Biochemist: This site mixes carboxylates, exposed backbone and hydrophobic side chains. How does a nanobody satisfy them together? The target is a polymerase nucleotidyl transferase domain-containing protein from Candidatus Woesearchaeota archaeon.

Target sequence: MKMPTEKENEALLLIFKDFSSDYNANSISKKLNITPRGSLKILNSLYSEKTLVRKKLGKAIFYKVDFEDNYAKKLVETLLIKESKEKTARWLHEFGGLAETAQIVLIYGSTVRNYDKAKDIDLLVIIEKERYKEVKKFIDEKNNISYKPIHPLIMTLSDLEKNLKNKNPAMINAIRESYVLHGHDKMIEVVKNVTSF

Starting nanobody: QVKLQESGGGLVQPGESLTLSCAVSVRNFGFYVMGWYRQAPGKQREMVASIISNGRAEYLDSVKGRFTVSRDNTKNTVKLQMNSLKPEDTAIYYCNARPMSTIIGDNYWGQGTQVTVSS

Folding the sequences together gives this model.
């Protein structure tokens, strides 16, 4: 079993984060700005390594992450951790204290689109409801010293899954644009639970 | 800070129409369930319509087919089109914003706008 290429990893993460979209060789080629032949080679390689599953719908073949395969899940987790270290290192440090109280922490919105020009910090924080006071205290303390306002959206795991199952566009867009600061394995389980083939 | 401002209420005759509007000042408008509630004198406040960011709406049974709720996520506005108005629709109508979270349950309310349907 060989390690995926950079383009294969890029395709896998795209399919994972944009789980509500139906991806085929053509749409992947457009998203990654590669040839259709290159896209098909990538998708076939990921499929043969059991990191993707596929389904024929009419004339098109569509791909999803293979959440039943342990290698696929570990690969996605590793890629999520790697991208967060590369793109959000300061926020990993800044919000590391939430790891004790939150199940999932995501950063999204303008902060991740344009790091240096962002005026606000948008967090999605997934907790058990009994943790609300601890989480609110942590964020309020950070807000007292933060140069940019921190705007947390706090909900339960069940709230998150329900919003994604109901295809709330704001929630789907937030996940597509996000970086995981904490709870990568939990986030993978959420996407598994709301993804259908 | 969430601020809601209703407009469009008034006095009408039975069978006429009104459009209520709500201007919403809130961060991340798409993460709120928007709604219209009403309260007639001596009655409890009741939900009339609600709408999530994808446009899916729920209605009180007595207004189905007569009222239509809509939202504009680019302008942060919510509207209630009220057709075939009846005297029993007379109430103060309130715009409501509720986050899509069962943990943070704070509802935000406008000041209300009076709708009076003469008999």
């Amino acid at each position: 079993m060989k390690m995926p290429t950079e383009k294969e990893n890029e395709a896998l993460l795209l399919i994972f984060k944009d789980f509500s979209s139906d991806y085929n060789a053509n749409s992947i080629s457009k998203k990654l700005n590669i040839t259709p032949r290159g896209s098909l080679k990538i998708l076939n390689s990921l499929y043969s390594e059991k990191t993707l599953v596929r389904k024929k719908l009419g004339k098109a073949i569509f791909y999803k992450v293979d959440f039943e395969d342990n290698y696929a899940k570990k690969l996605v987790e590793t890629l999520l951790i790697k991208e967060s270290k590369e793109k959000t290192a300061r926020w990993l440090h800044e919000f590391g204290g939430l790891a004790e109280t939150a199940q999932i922490v995501l950063i999204y919105g303008s902060t991740v689109r344009n790091y240096d020009k962002a005026k606000d910090i948008d967090l999605l924080v997934i907790i058990e409801k009994e943790r609300y006071k601890e989480v609110k205290k942590f964020i309020d303390e950070k807000n007292n010293i933060s140069y940019k306002p921190i705007h947390p959206l706090i909900m339960t795991l069940s709230d998150l899954e329900k919003n994604l199952k109901n295809k709330n566009p704001a929630m789907i867009n937030a996940i597509r644009e996000s970086y995981v600061l904490h709870g990568h394995d939990k986030m993978i389980e959420v996407v598994k639970n709301v993804t259908s083939f | 800070q969430v601020k809601l401002q209703e407009s469009g209420g008034g006095l009408v005759q039975p069978g006429e129409s009104l459009t209520l509007s709500c201007a919403v000042s809130v961060r991340n408008f798409g993460f709120y369930v928007m709604g219209w509630y009403r309260q007639a004198p001596g009655k409890q406040r009741e939900m009339v319509a609600s709408i999530i960011s994808n446009g899916r709406a729920e209605y009180l049974d007595s207004v189905k087919g007569r009222f239509t709720v809509s939202r504009d996520n680019t302008k942060n506005t919510v509207k209630l089109q009220m057709n075939s108005l009846k005297p029993e629709d007379t109430a103060i109508y309130y715009c409501n914003a509720r986050p899509m979270s069962t943990i943070i349950g704070d509802n935000y309310w406008g000041q209300g706008t009076q709708v009076t349907v003469s008999s």

Structural biologist: Every structure and change in binding discussed here is a prediction, with no measurement behind it. Numbering runs sequentially along each chain, without an antibody scheme. Initially, the binder's CDR1 lies against target Asp120 and Leu153, CDR2 beside Asn166 and Asn168, and CDR3 around Met155.

Biochemist: What do I103V and I104S do in CDR3?

Structural biologist: Predicted affinity increases, and both mutations are kept. Val103 retains target Lys129, Tyr132 and Met155, trading Ile127 and Thr156 for Ile154. Ile104 rested on target Tyr132, whereas Ser104 has no consistent partner. Less bulk may fit better, but neither mutation can take sole credit.

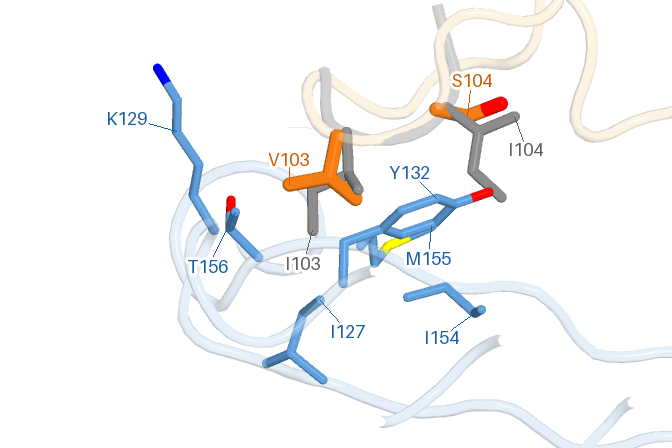
I103V and I104S near target Tyr132 and Met155, with old side chains gray, new ones orange and target residues blue. These views use one predicted model apiece and draw its polar contacts as dashes; the description keeps to bonds found in a majority of the models.

Biochemist: And adding R27K with G30R, in CDR1?

Structural biologist: That design is predicted to bind far more weakly. Lys27 still touches target His151 but loses arginine's salt bridges to Asp120 and Asp122, so positive charge alone may not suffice. Arg30 loses glycine's backbone hydrogen bond to target Asn168.

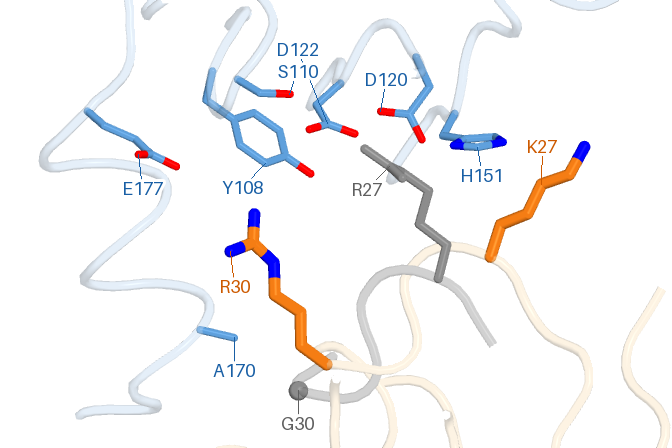
R27K and G30R with target Tyr108, Asp120, Asp122, His151 and Ala170.

Biochemist: What about G30L with N54D?

Structural biologist: Predicted affinity decreases. Leu30 also lacks the bond to target Asn168. In CDR2, Asp54 rests on target Pro169 and gives up asparagine's hydrogen bond to the Asn166 backbone. Binder Arg56 gains bonds to the backbone of target Asn166 and Lys167, apparently without compensating.

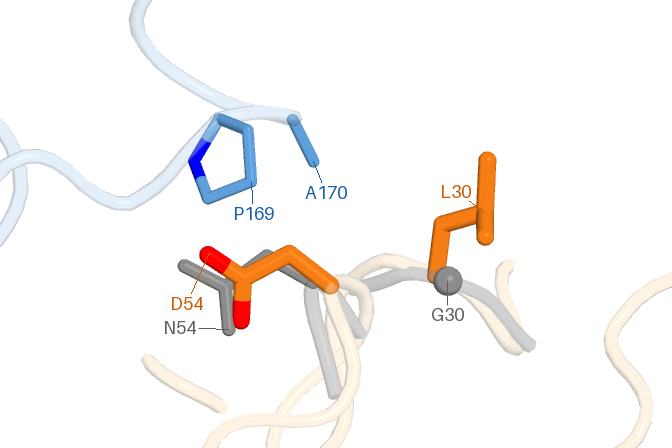
G30L and N54D near target Pro169 and Ala170, with the old binder laid onto the new pose.

Biochemist: How does M100V fare in CDR3?

Structural biologist: It is expected to be a stronger binder and becomes the best design so far. Both side chains lie against target Asn163. Binder Ser104 now reaches target Tyr132 and hydrogen-bonds to the Ile154 backbone, although some packing elsewhere is lost. The shorter, branched valine may help by reshaping the loop.

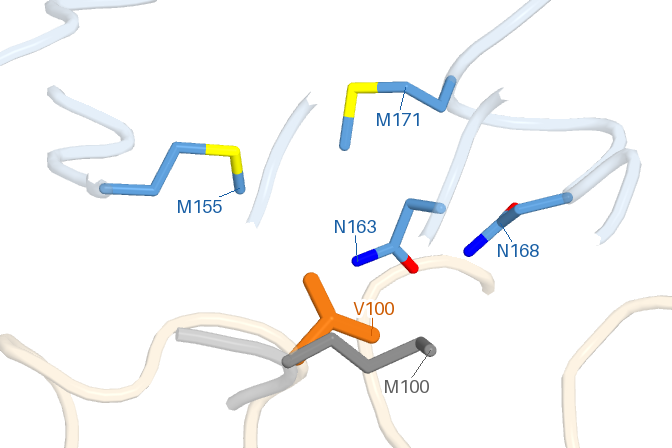
M100V beside target Met155, Asn163, Asn168 and Met171.

Biochemist: Suppose that design takes V100T and V103N.

Structural biologist: Predicted affinity decreases sharply. Thr100 only grazes target Met155 and Asn163, while Asn103 leaves target Lys129, Ile154 and Met155. Binder Ser101 and Ser104 both lose their bonds to the target's Ile154 backbone. Polar groups probably substitute poorly for the valines' nonpolar surfaces.

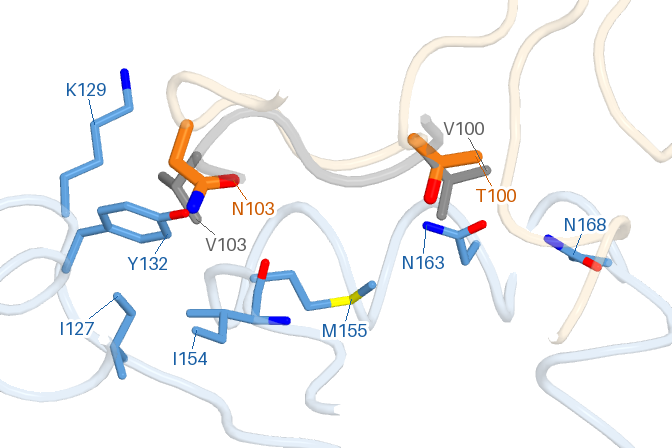
V100T and V103N with target Lys129, Ile154, Met155 and Asn163.

Biochemist: What does R27E do alone?

Structural biologist: The design is predicted to bind more weakly. The salt bridges to target Asp120 and Asp122 disappear, along with the His151 contact. Glu27 places a negative charge near target Asp120, which likely adds repulsion.

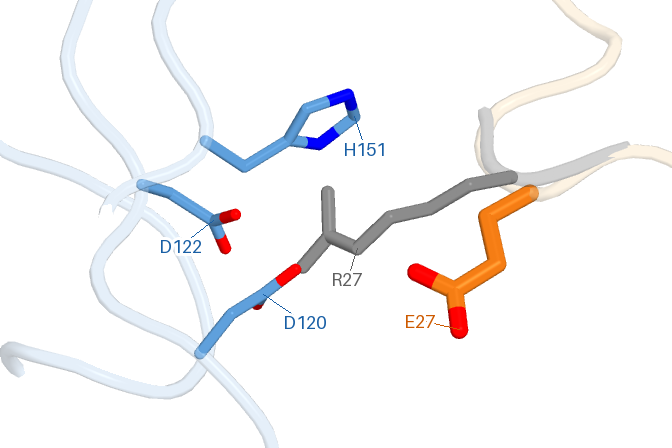
R27E beside target Asp120, Asp122 and His151.

Biochemist: And F31M in CDR1 with T102R in CDR3?

Structural biologist: This is expected to be a much weaker binder. Met31 keeps phenylalanine's target partners, Leu153, Ala170 and Met171. Arg102 keeps the backbone bond to target Asp159 but loses threonine's side-chain bond and packing there. It also approaches target Lys162, so repulsion may contribute, though the two mutations are not separated.

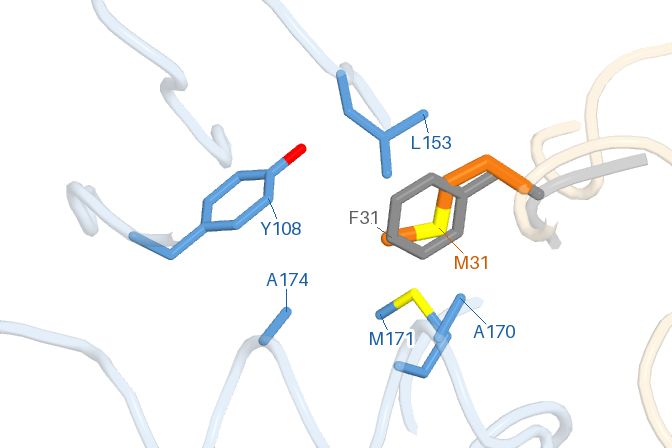
F31M among target Tyr108, Leu153, Ala170 and Met171.

Biochemist: What happens with V100G?

Structural biologist: Predicted affinity decreases. Gly100 makes a backbone hydrogen bond to target Asn163 in place of valine's packing, and binder Ser104 loses its bond to target Ile154. A compact side chain seems preferable to none, perhaps because glycine loosens the loop.

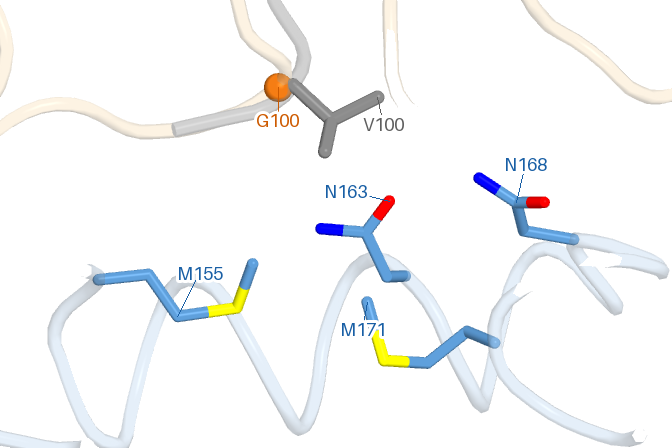
V100G near target Met155 and Asn163.

Biochemist: And F31E?

Structural biologist: A weaker binder is expected. Glu31 holds on to target Leu153 but loses Ala170 and Met171. A carboxylate is costly to strip of water, and this hydrophobic patch probably offers little in return.

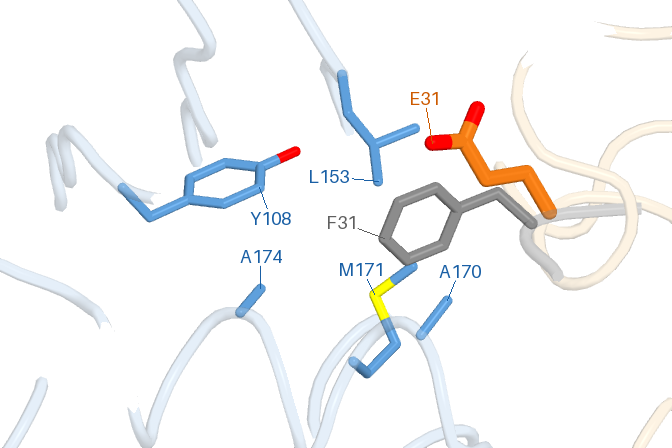
F31E with target Leu153, Ala170 and Met171.

Biochemist: How about G30D together with S101N?

Structural biologist: The design is predicted to bind much more weakly. Asp30 loses the bond to target Asn168. In CDR3, Ser101 touched target Met155 and bonded to the Ile154 backbone; Asn101 turns instead to target Asp159 and Asn163. Binder Ser53, Asn54 and Thr102 also lose hydrogen bonds, suggesting a disturbance across the loops.

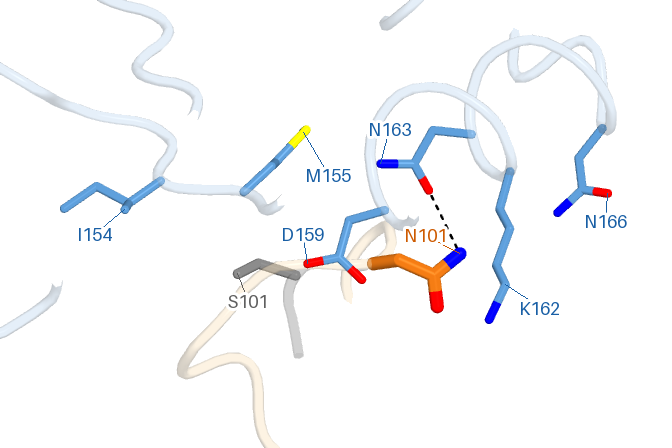
S101N near target Ile154, Met155, Asp159 and Asn163.

Biochemist: What of R27S with N54L?

Structural biologist: Here predicted affinity decreases. Ser27 hydrogen-bonds to target His151 but cannot replace the salt bridges. Leu54 stays against target Pro169, yet has no amide to bond with the Asn166 backbone. Binder Gly30 and Ser53 also let go of target Asn168.

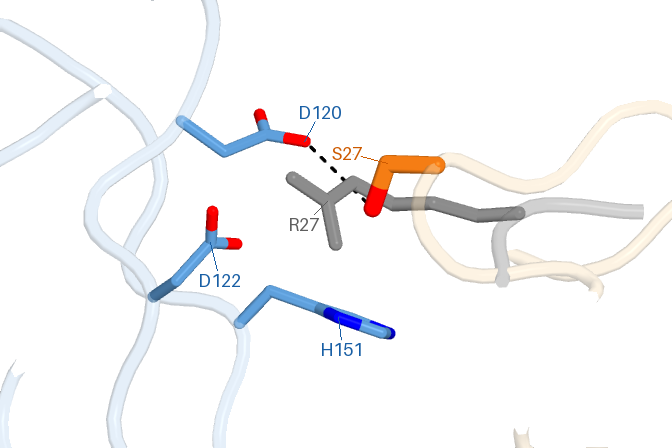
R27S with target Asp120, Asp122 and His151.

Biochemist: And S53A in CDR2 with P99G in CDR3?

Structural biologist: This design is predicted to bind more tightly, so both mutations join the best design so far. Ala53 gives up serine's hydrogen bond to target Asn168, and neither residue at binder position 99 has a lasting contact. Binder Phe31 regains target Tyr108 and binder Val103 regains target Tyr132, while Ser104 loses its bond to target Ile154. The loops may settle differently, but contacts at the mutated positions do not explain the gain.

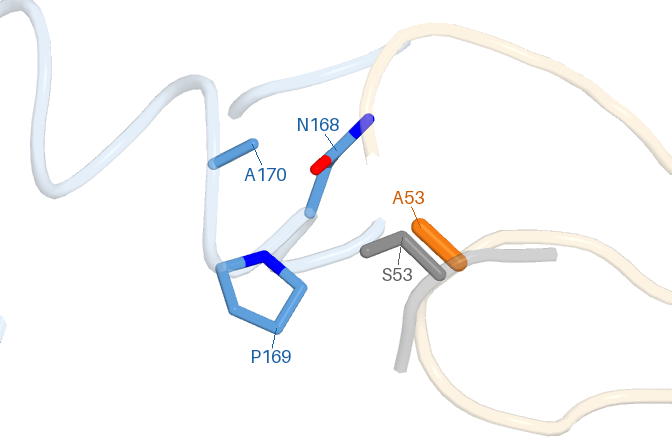
S53A beside target Asn168, Pro169 and Ala170.

Biochemist: From there, what do N54D and S101A do?

Structural biologist: They are expected to give a weaker binder. Asp54 loses the hydrogen bond to the backbone of target Asn166, although binder Arg56 picks one up. Ala101 still touches target Met155 but has no hydroxyl for the Ile154 backbone. Either missing donor could matter.

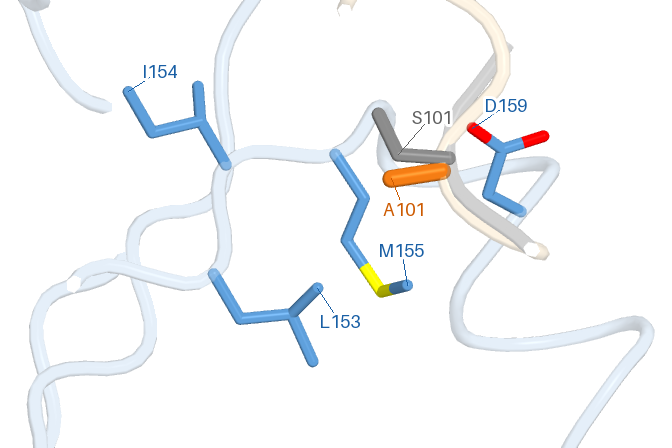
S101A near target Ile154 and Met155.

Biochemist: What about A53D with N54G?

Structural biologist: Binding is predicted to be weaker. Asp53 gains contact with target Pro169 and a hydrogen bond to the Ala170 backbone. However, binder Gly54 and Ile52 both lose their hold on target Asn166, which may outweigh those gains.

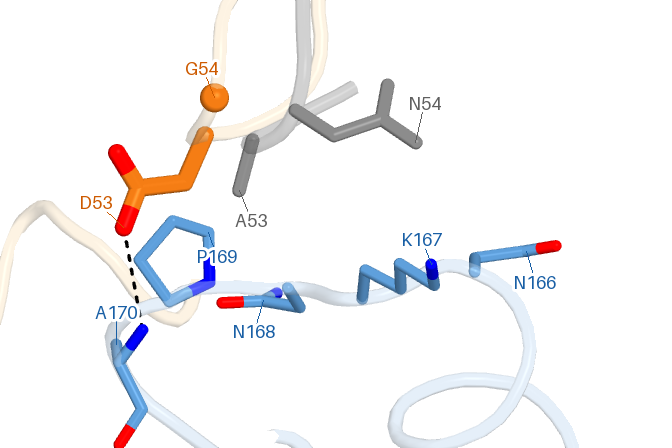
A53D and N54G along target Asn166, Pro169 and Ala170.

Biochemist: How does F31L compare?

Structural biologist: Predicted affinity decreases. Leu31 keeps target Leu153, Ala170 and Met171 but misses Tyr108, and binder Ile52 loses target Asn166. Hydrophobicity alone appears insufficient; the broad aromatic ring probably covers this patch better.

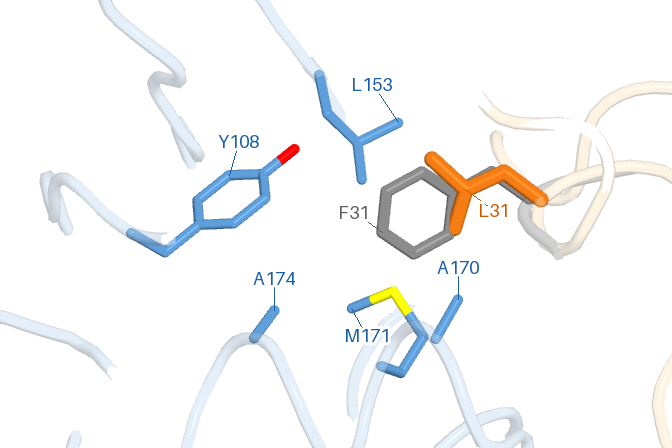
F31L among target Tyr108, Leu153, Ala170 and Met171.

Biochemist: And S101Y with V103E?

Structural biologist: That is expected to be a far weaker binder. The pose shifts, with Tyr101 taking over target Lys129, Tyr132 and Ile154 from Val103 and bonding backbone to backbone with Ile154. Glu103 makes only a backbone bond to target Tyr132, and binder Phe31, Val100 and Thr102 each lose an interaction. Added bulk and charge plausibly displace CDR3.

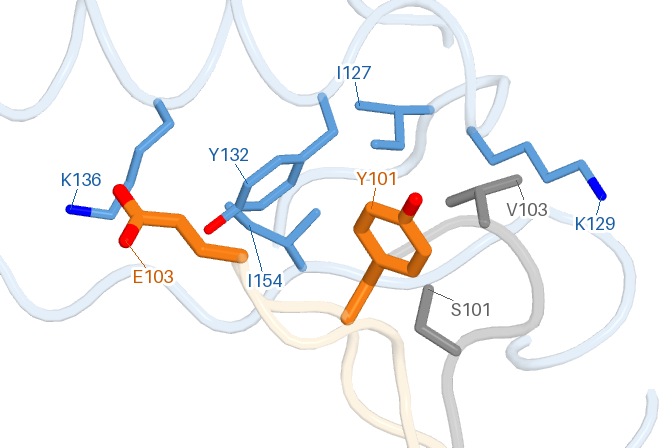
S101Y and V103E near target Lys129, Tyr132 and Ile154, with the old binder laid onto the new pose.

Biochemist: Which design is best overall?

Structural biologist: The one carrying S53A, P99G, M100V, I103V and I104S. It is predicted to bind far more tightly than the starting nanobody, and its interface is modelled with confidence.

Final sequence: QVKLQESGGGLVQPGESLTLSCAVSVRNFGFYVMGWYRQAPGKQREMVASIIANGRAEYLDSVKGRFTVSRDNTKNTVKLQMNSLKPEDTAIYYCNARGVSTVSGDNYWGQGTQVTVSS

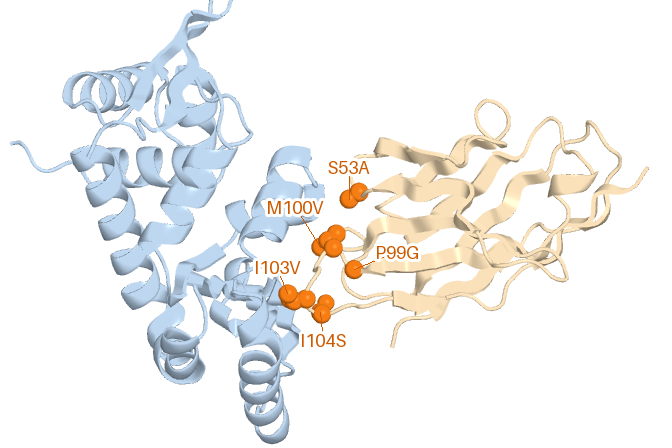
The final complex, with the target pale blue, the binder pale orange and side chains that differ from the start as orange spheres.

Biochemist: So what does this target want from a binder?

Structural biologist: In CDR1, the predictions favor Arg27 against target Asp120 and Asp122, and aromatic Phe31 over target Tyr108, Leu153, Ala170 and Met171. In CDR3, they favor compact Val100 by target Met155 and Asn163. Single mutations support each of these.

The other preferences rest on paired mutations and are less certain. Binder Gly30 bonds through its backbone to target Asn168. Small donors suit the polar sites: Asn54 for the target's Asn166 backbone, Ser101 for its Ile154 backbone, and Thr102 for its Asp159. Nonpolar Val103 suits the surface around target Tyr132 and Met155, with small residues favored at binder positions 53, 99 and 104.

The predictions argue against carboxylates at binder positions 27, 31 and 103, arginine near target Lys162, and added bulk at binder positions 30 and 101.